Target, sporulation protein YabP from Eubacteriales: MSDEFNKKKHTFFMANRETAEISGVTDVDSFNEEEITAVTDYGEMMIKGSGLQVEALDLETGVLKIGGNVAAVVYTERKVSKSKFGRLFS

Starting binder, a nanobody: QVQLQESGGGLVQPGGSLRLSCAASGSIFRYNTMGWYRQTPGNQRELVATISIKGRTSYADSLKGRFTISRENAENTVYLQMNSLKPEDTAIYYCKYMGLPRGGILIQYWGQGTQVTVSS

The predicted pose of the binder on its target:
Amino acid sequence: MSDEFNKKKHTFFMANRETAEISGVTDVDSFNEEEITAVTDYGEMMIKGSGLQVEALDLETGVLKIGGNVAAVVYTERKVSKSKFGRLFS
Amino acid sequence: QVQLQESGGGLVQPGGSLRLSCAASGSIFRYNTMGWYRQTPGNQRELVATISIKGRTSYADSLKGRFTISRENAENTVYLQMNSLKPEDTAIYYCKYMGLPRGGILIQYWGQGTQVTVSS
Repeated sequence: MSDEFNKKKHTFFMANRETAEISGVTDVDSFNEEEITAVTDYGEMMIKGSGLQVEALDLETGVLKIGGNVAAVVYTERKVSKSKFGRLFS
Repeated sequence: QVQLQESGGGLVQPGGSLRLSCAASGSIFRYNTMGWYRQTPGNQRELVATISIKGRTSYADSLKGRFTISRENAENTVYLQMNSLKPEDTAIYYCKYMGLPRGGILIQYWGQGTQVTVSS
């Protein structure tokens, strides 16, 4: 099971709402010109905007670089599975 | 390399429906997003909808509710169900494959396009 106390360090740096460098990225889900979704140990990160592009991804270092016009950055908490409650026979 | 084969375009009356499909083959990337874009004469291609390999969808705001994107990962095929078609939906519809290599730069492939014509 994953150790939630051993979270990968995450940083987010953005310049002029036109470029961003993100570290601590463990996965990437969606990427198009209006939305890029990345997974971190601190939540799912959704970047919305226009003309967005993934300029680089290196999952060994966990670095994601993006460009375009950034309008919003939103984190949502990853839902912890309720599997032990879901495994209780009803 | 990724090859894209589009199908399903054609002529349809207003209010009608079409289903586009696009099959990707070749060197498929672990991380990919597929989608549909459309273009009318004299304009830039515009995003219609995308779907990631994990099933996350994104739609252009003006098309929400009429168009549905889906994919079958076993066949690397994306579908666009277009309902309640209007004359302003007339365009060339392009399939796009966006692949993200493990340690590299985003790679993009376009299909040849399929014409959709909605006329009374």

The site lies mostly on strands of the target. Acidic D27, D29, E33, E34, E35, E44, D58 and E60 accompany the nonpolar V28, F31, V54, L57 and L59. Numbering is sequential along each chain, with no antibody scheme, and each design is compared with the incumbent, the best so far. All structures and changes in binding are predicted, not measured.

## Design 1

With N32A/G104F/L106V introduced, predicted affinity falls. In the starting binder, N32 grazes target F31, L106 rests against it, and G104 forms a backbone hydrogen bond with target L57. The variant has no reliable pose, so the cause is unresolved.

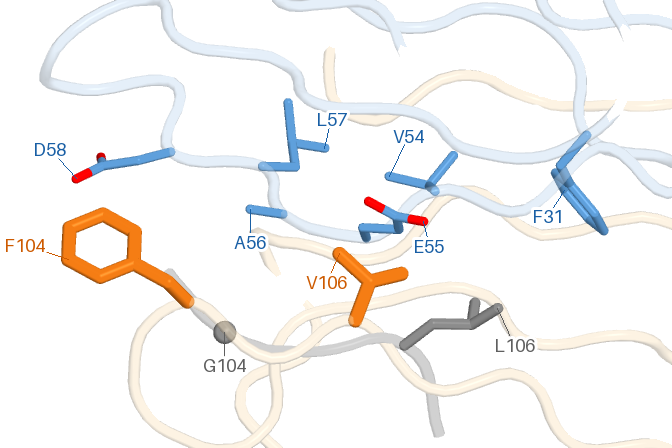
G104F/L106V near target F31, V54 and L57, with old side chains gray, new ones orange and target residues blue. Only one of the repeated predictions is pictured each time, with dashes for its possible hydrogen bonds; the text counts only contacts that most of the models share.

## Design 2

T33V/K54R/R56Y is likely a wash, and the incumbent stays. Binder T33 originally contacts target F31, K54 pairs with target D27, and R56 with target D29 and E44. The variant's placement is uncertain, and why losing the R56 charge brings no net cost is unexplained.

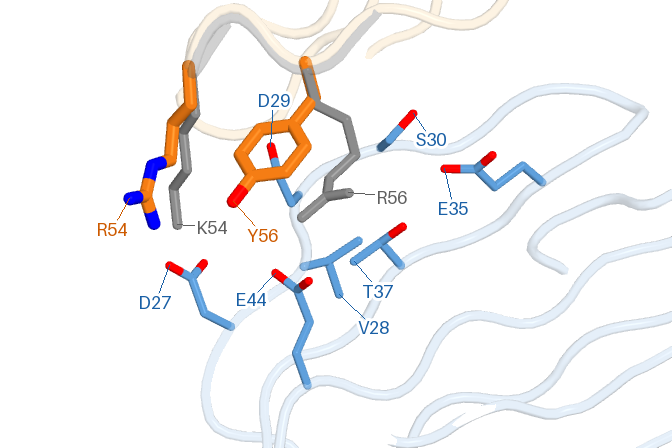
K54R/R56Y overlaid on the earlier pose, near target D27, D29 and E44.

## Design 3

Provided R56Y/M98D/I107P is present, the binder's hold is expected to loosen. Binder M98 lies against target F31 and N32, while I107 has no steady contact. No dependable pose emerges, but removing a cation and adding an anion may suit this acidic surface poorly.

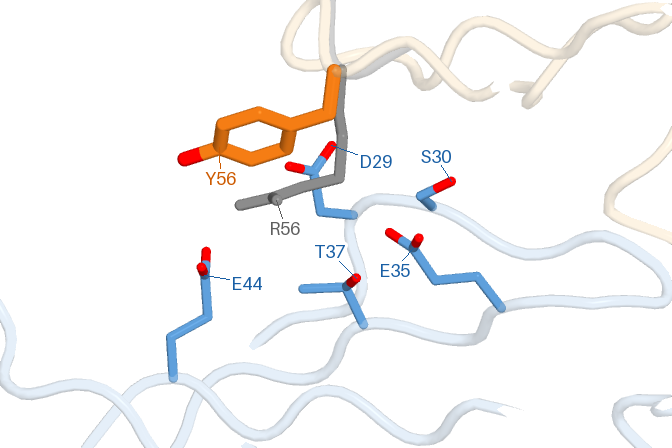
R56Y overlaid on the earlier pose, near target D29, T37 and E44.

## Design 4

The modelled interface after T33N/S58E/L100I is plausibly less stable. The edits alter binder T33 beside target F31, S58 at the edge of target N32 and E35, and L100 against target F31, V54 and L57. The new contacts are uncertain, though E58 could repel target E35.

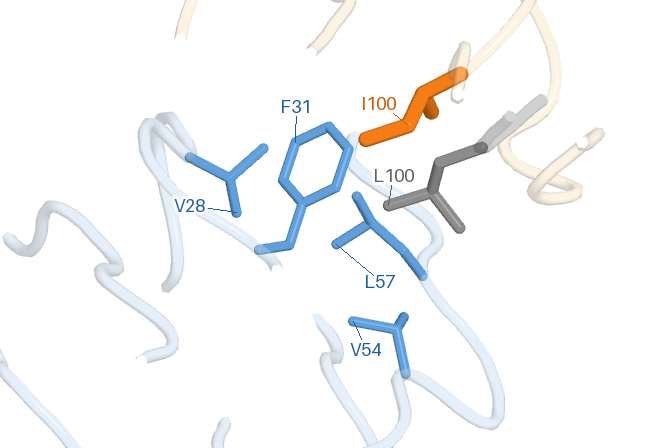
L100I near target V28, F31, V54 and L57.

## Design 5

The T33R/R56K/L106Y variant is predicted to associate less readily than the incumbent. Binder position 56 keeps its charge, but T33 and L106, both touching target F31, become larger and more polar. Crowding is possible, although no trustworthy pose confirms it.

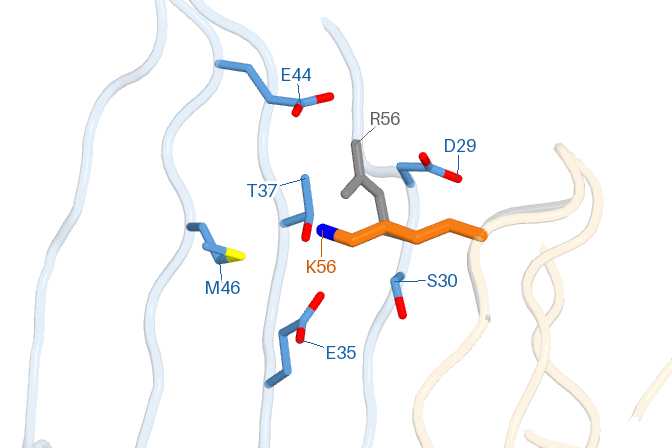
R56K overlaid on the earlier pose, near target D29, E35 and E44.

## Design 6

The binder bearing Y31I/K54R/S58N far outperforms the incumbent in prediction and replaces it. Binder Y31 hydrogen-bonds to target D27 and touches L59, whereas I31 settles against target V28 and F31. Binder R54 retains the salt bridge to target D27, and N58 turns a glancing contact into hydrogen bonds with target N32 and E34.

Elsewhere, binder R30 gains a salt bridge to target D27, L100 reaches target V28, and R102 forms a backbone hydrogen bond with target L59, while R56 loses its packing against target D29. Better nonpolar fit and added polar pairing may both contribute.

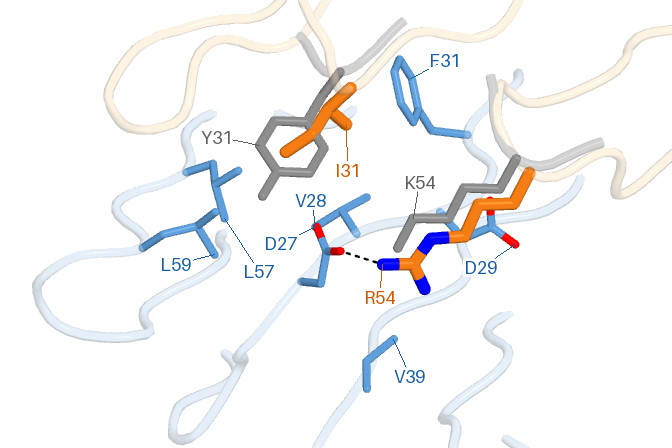
Y31I/K54R near target D27, V28, D29 and F31.

## Design 7

With I31S introduced, predicted affinity falls sharply, and the binder can no longer be placed with confidence. This lone edit suggests that isoleucine's contact with target V28 and F31 matters, since small, polar serine offers little surface to cover them.

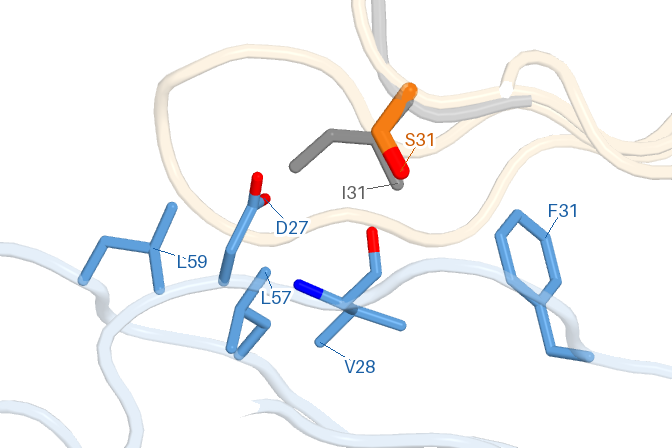
I31S overlaid on the earlier pose, near target V28 and F31.

## Design 8

L100F is likely a large setback. Binder F100 still touches target F31, V54 and L57 but misses V28. Binder T33 loses its hydrogen bond to the target F31 backbone, and R102 loses both bonding and packing with target L59. The rigid ring apparently fits less well than leucine and shifts the CDR3 loop.

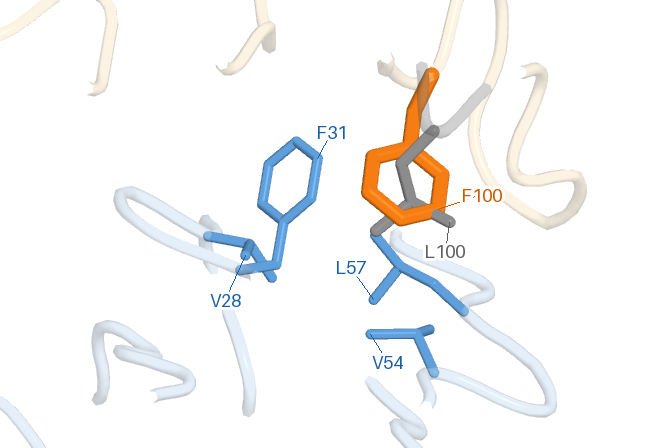
L100F near target V28, F31, V54 and L57.

## Design 9

Provided G99S is present, the binder's hold is expected to loosen greatly. Either residue only brushes target F31, yet binder R102 again loses its backbone bond and packing with target L59. Glycine may permit a CDR3 conformation that serine disfavors.

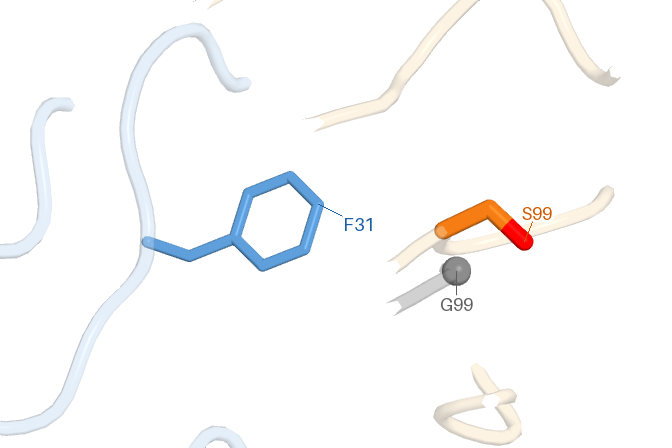
G99S near target F31.

## Design 10

The modelled interface after T33W/R54F/G104S is plausibly far less stable. Binder R54 gives up the charge that pairs with target D27, a bulky ring replaces T33 beside target F31, and G104, bonded to the target L57 backbone, gains a side chain. With the pose unresolved, any of these could be responsible.

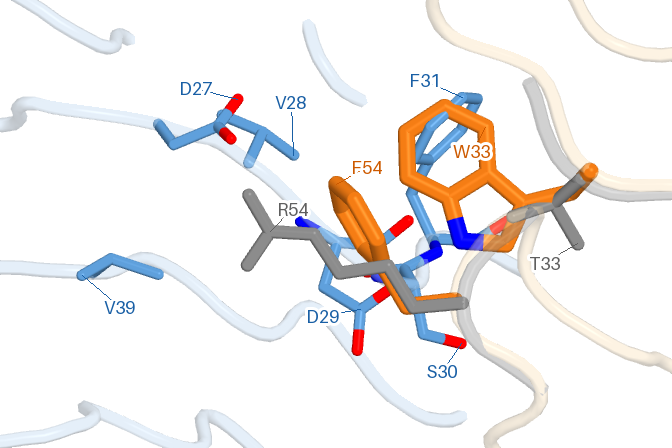
T33W/R54F overlaid on the earlier pose, near target D27, D29 and F31.

## Design 11

The I31Q/T33S/G103R variant is predicted to associate less readily than the incumbent. Binder Q31 trades target V28 and F31 for a hydrogen bond to D27. Binder S33 still touches target F31 but no longer bonds to its backbone, and S52 loses packing with target S30. Binder R103 forms salt bridges to target D58 and E60, where glycine had little contact, but these apparently do not offset the losses.

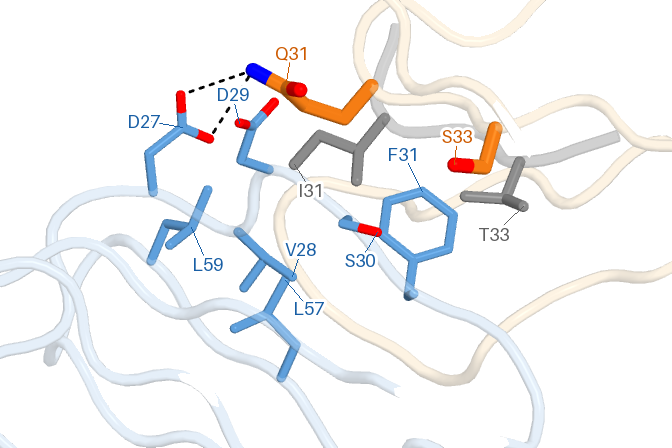
I31Q/T33S near target D27, V28 and F31.

## Design 12

The binder bearing R102P/G103R/L106V outperforms the incumbent in prediction and is carried forward. Binder P102 preserves the backbone bond and packing with target L59 and may stiffen the loop. Binder R103 adds a salt bridge to target D58, and V106 touches target V54 as well as F31, while N58 loses its hydrogen bond to target E34. G103R and L106V each appeared in an unsuccessful design, so accompanying edits matter and none earns sole credit.

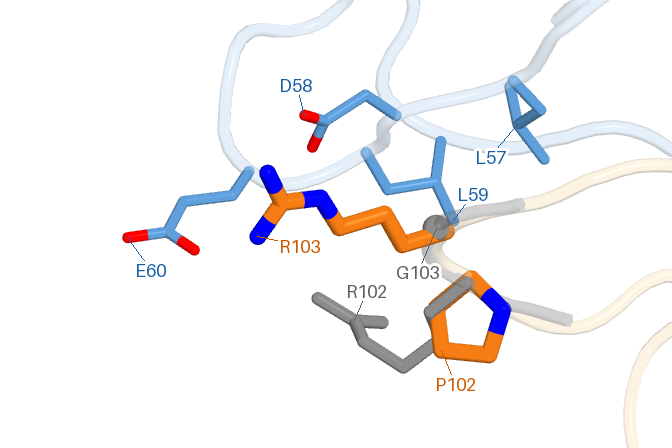
R102P/G103R near target D58, L59 and E60.

## Design 13

With I31R/I53T/G104Y introduced, predicted affinity falls steeply. Binder R31 leaves target V28 and F31 for L59 and a salt bridge to D27, which binder R30 loses. Binder L100 also loses target V54, while L47 gains target N32. Position 53 still has no steady contact, and Y104 keeps the backbone bond to target L57. Lost nonpolar contact is a plausible cause.

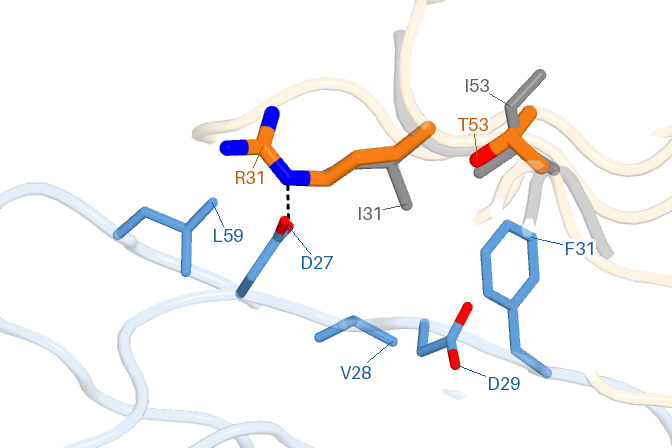
I31R/I53T near target D27, V28, F31 and L59.

## Design 14

I31N/L100R/R103K is likely a major setback. Binder N31 makes no steady contact, and R100 pairs with target D27 but loses V54, while K103 preserves the salt bridge to target D58. Binder R30 loses target D27 and T33 its bond to the target F31 backbone, although L47 gains target N32. Polar side chains seem poor cover for the nonpolar patch.

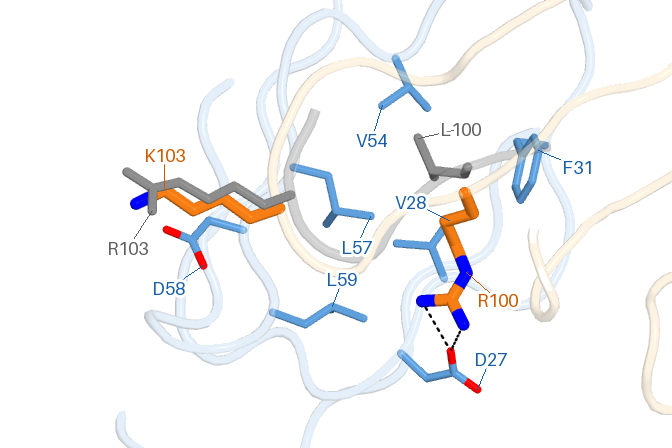
L100R/R103K near target D27, V28, F31, V54 and D58.

## Design 15

Provided S52Y/N58Y/V106R is present, the binder's hold is expected to loosen markedly. Binder Y52 hydrogen-bonds to target N32 instead of D29, position 58 remains peripheral, and R106 keeps target F31 but loses V54. Binder R54 gains a salt bridge to target D29, but framework Y37 and L47 lose target E33 and E34, respectively. The larger side chains may push the framework away.

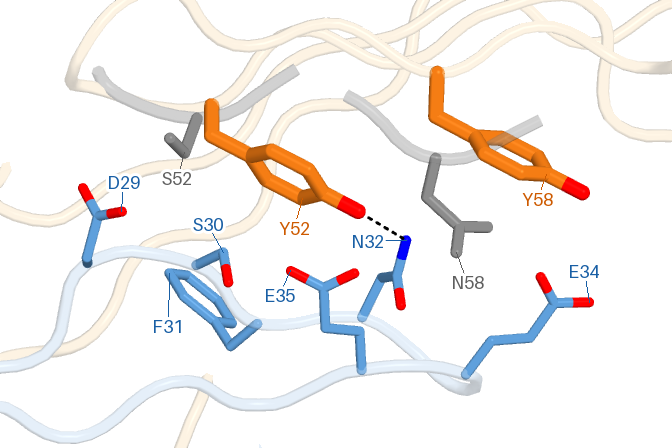
S52Y/N58Y near target D29, S30, N32 and E34.

## Design 16

The modelled interface after T33V is plausibly more stable, and the edit is kept. Valine replaces threonine's hydroxyl with a methyl group, giving up the hydrogen bond to the target F31 backbone while lying against target S30 and F31. Nonpolar contact at nearly the same size appears worth more than that bond. Design 2 also carried T33V, but with other edits and a different incumbent.

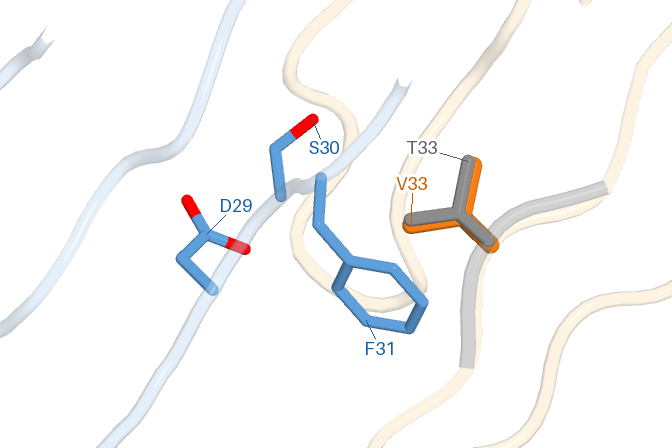
T33V near target D29, S30 and F31.

## The final design

The best design carries Y31I/T33V/K54R/S58N/R102P/G103R/L106V. It has a confidently modelled interface and is predicted to bind far better than the start.

Final sequence: QVQLQESGGGLVQPGGSLRLSCAASGSIFRINVMGWYRQTPGNQRELVATISIRGRTNYADSLKGRFTISRENAENTVYLQMNSLKPEDTAIYYCKYMGLPPRGIVIQYWGQGTQVTVSS

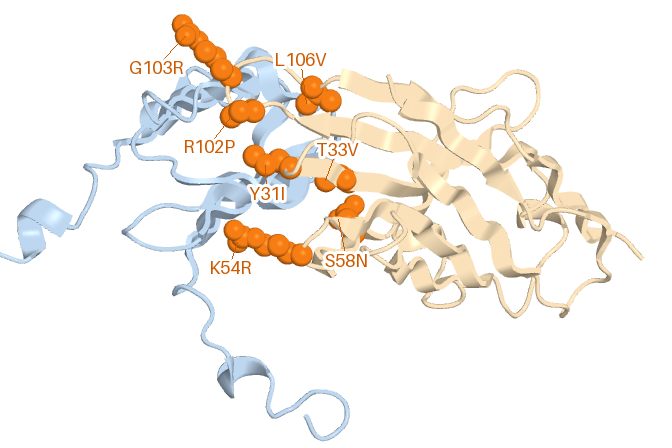
The final complex, with the target pale blue, the binder pale orange and side chains that differ from the start as orange spheres.

The predictions favor aliphatic cover for target F31 and its neighbors V28, V54 and L57, supplied by binder I31, V33, L100 and V106 alongside M98. Single edits support isoleucine over serine at 31, valine over threonine at 33 and leucine over phenylalanine at 100. They also support glycine at 99, apparently so that CDR3 can align with the target, as it does where binder P102 and G104 bond to the backbones of target L59 and L57.

Around this core, the favored design meets acids with arginines: binder R30 and R54 pair with target D27, R56 with target D29, E35 and E44, and R103 with target D58. Small polar residues at binder positions 50, 52 and 58 hydrogen-bond to target D29, N32 and E35, and framework Y37 and L47 engage target E33 and E34. The individual value of these contacts is less certain. The predictions disfavor polar replacements for binder I31, added bulk at 33 or 100, and salt bridges gained at the expense of the nonpolar core.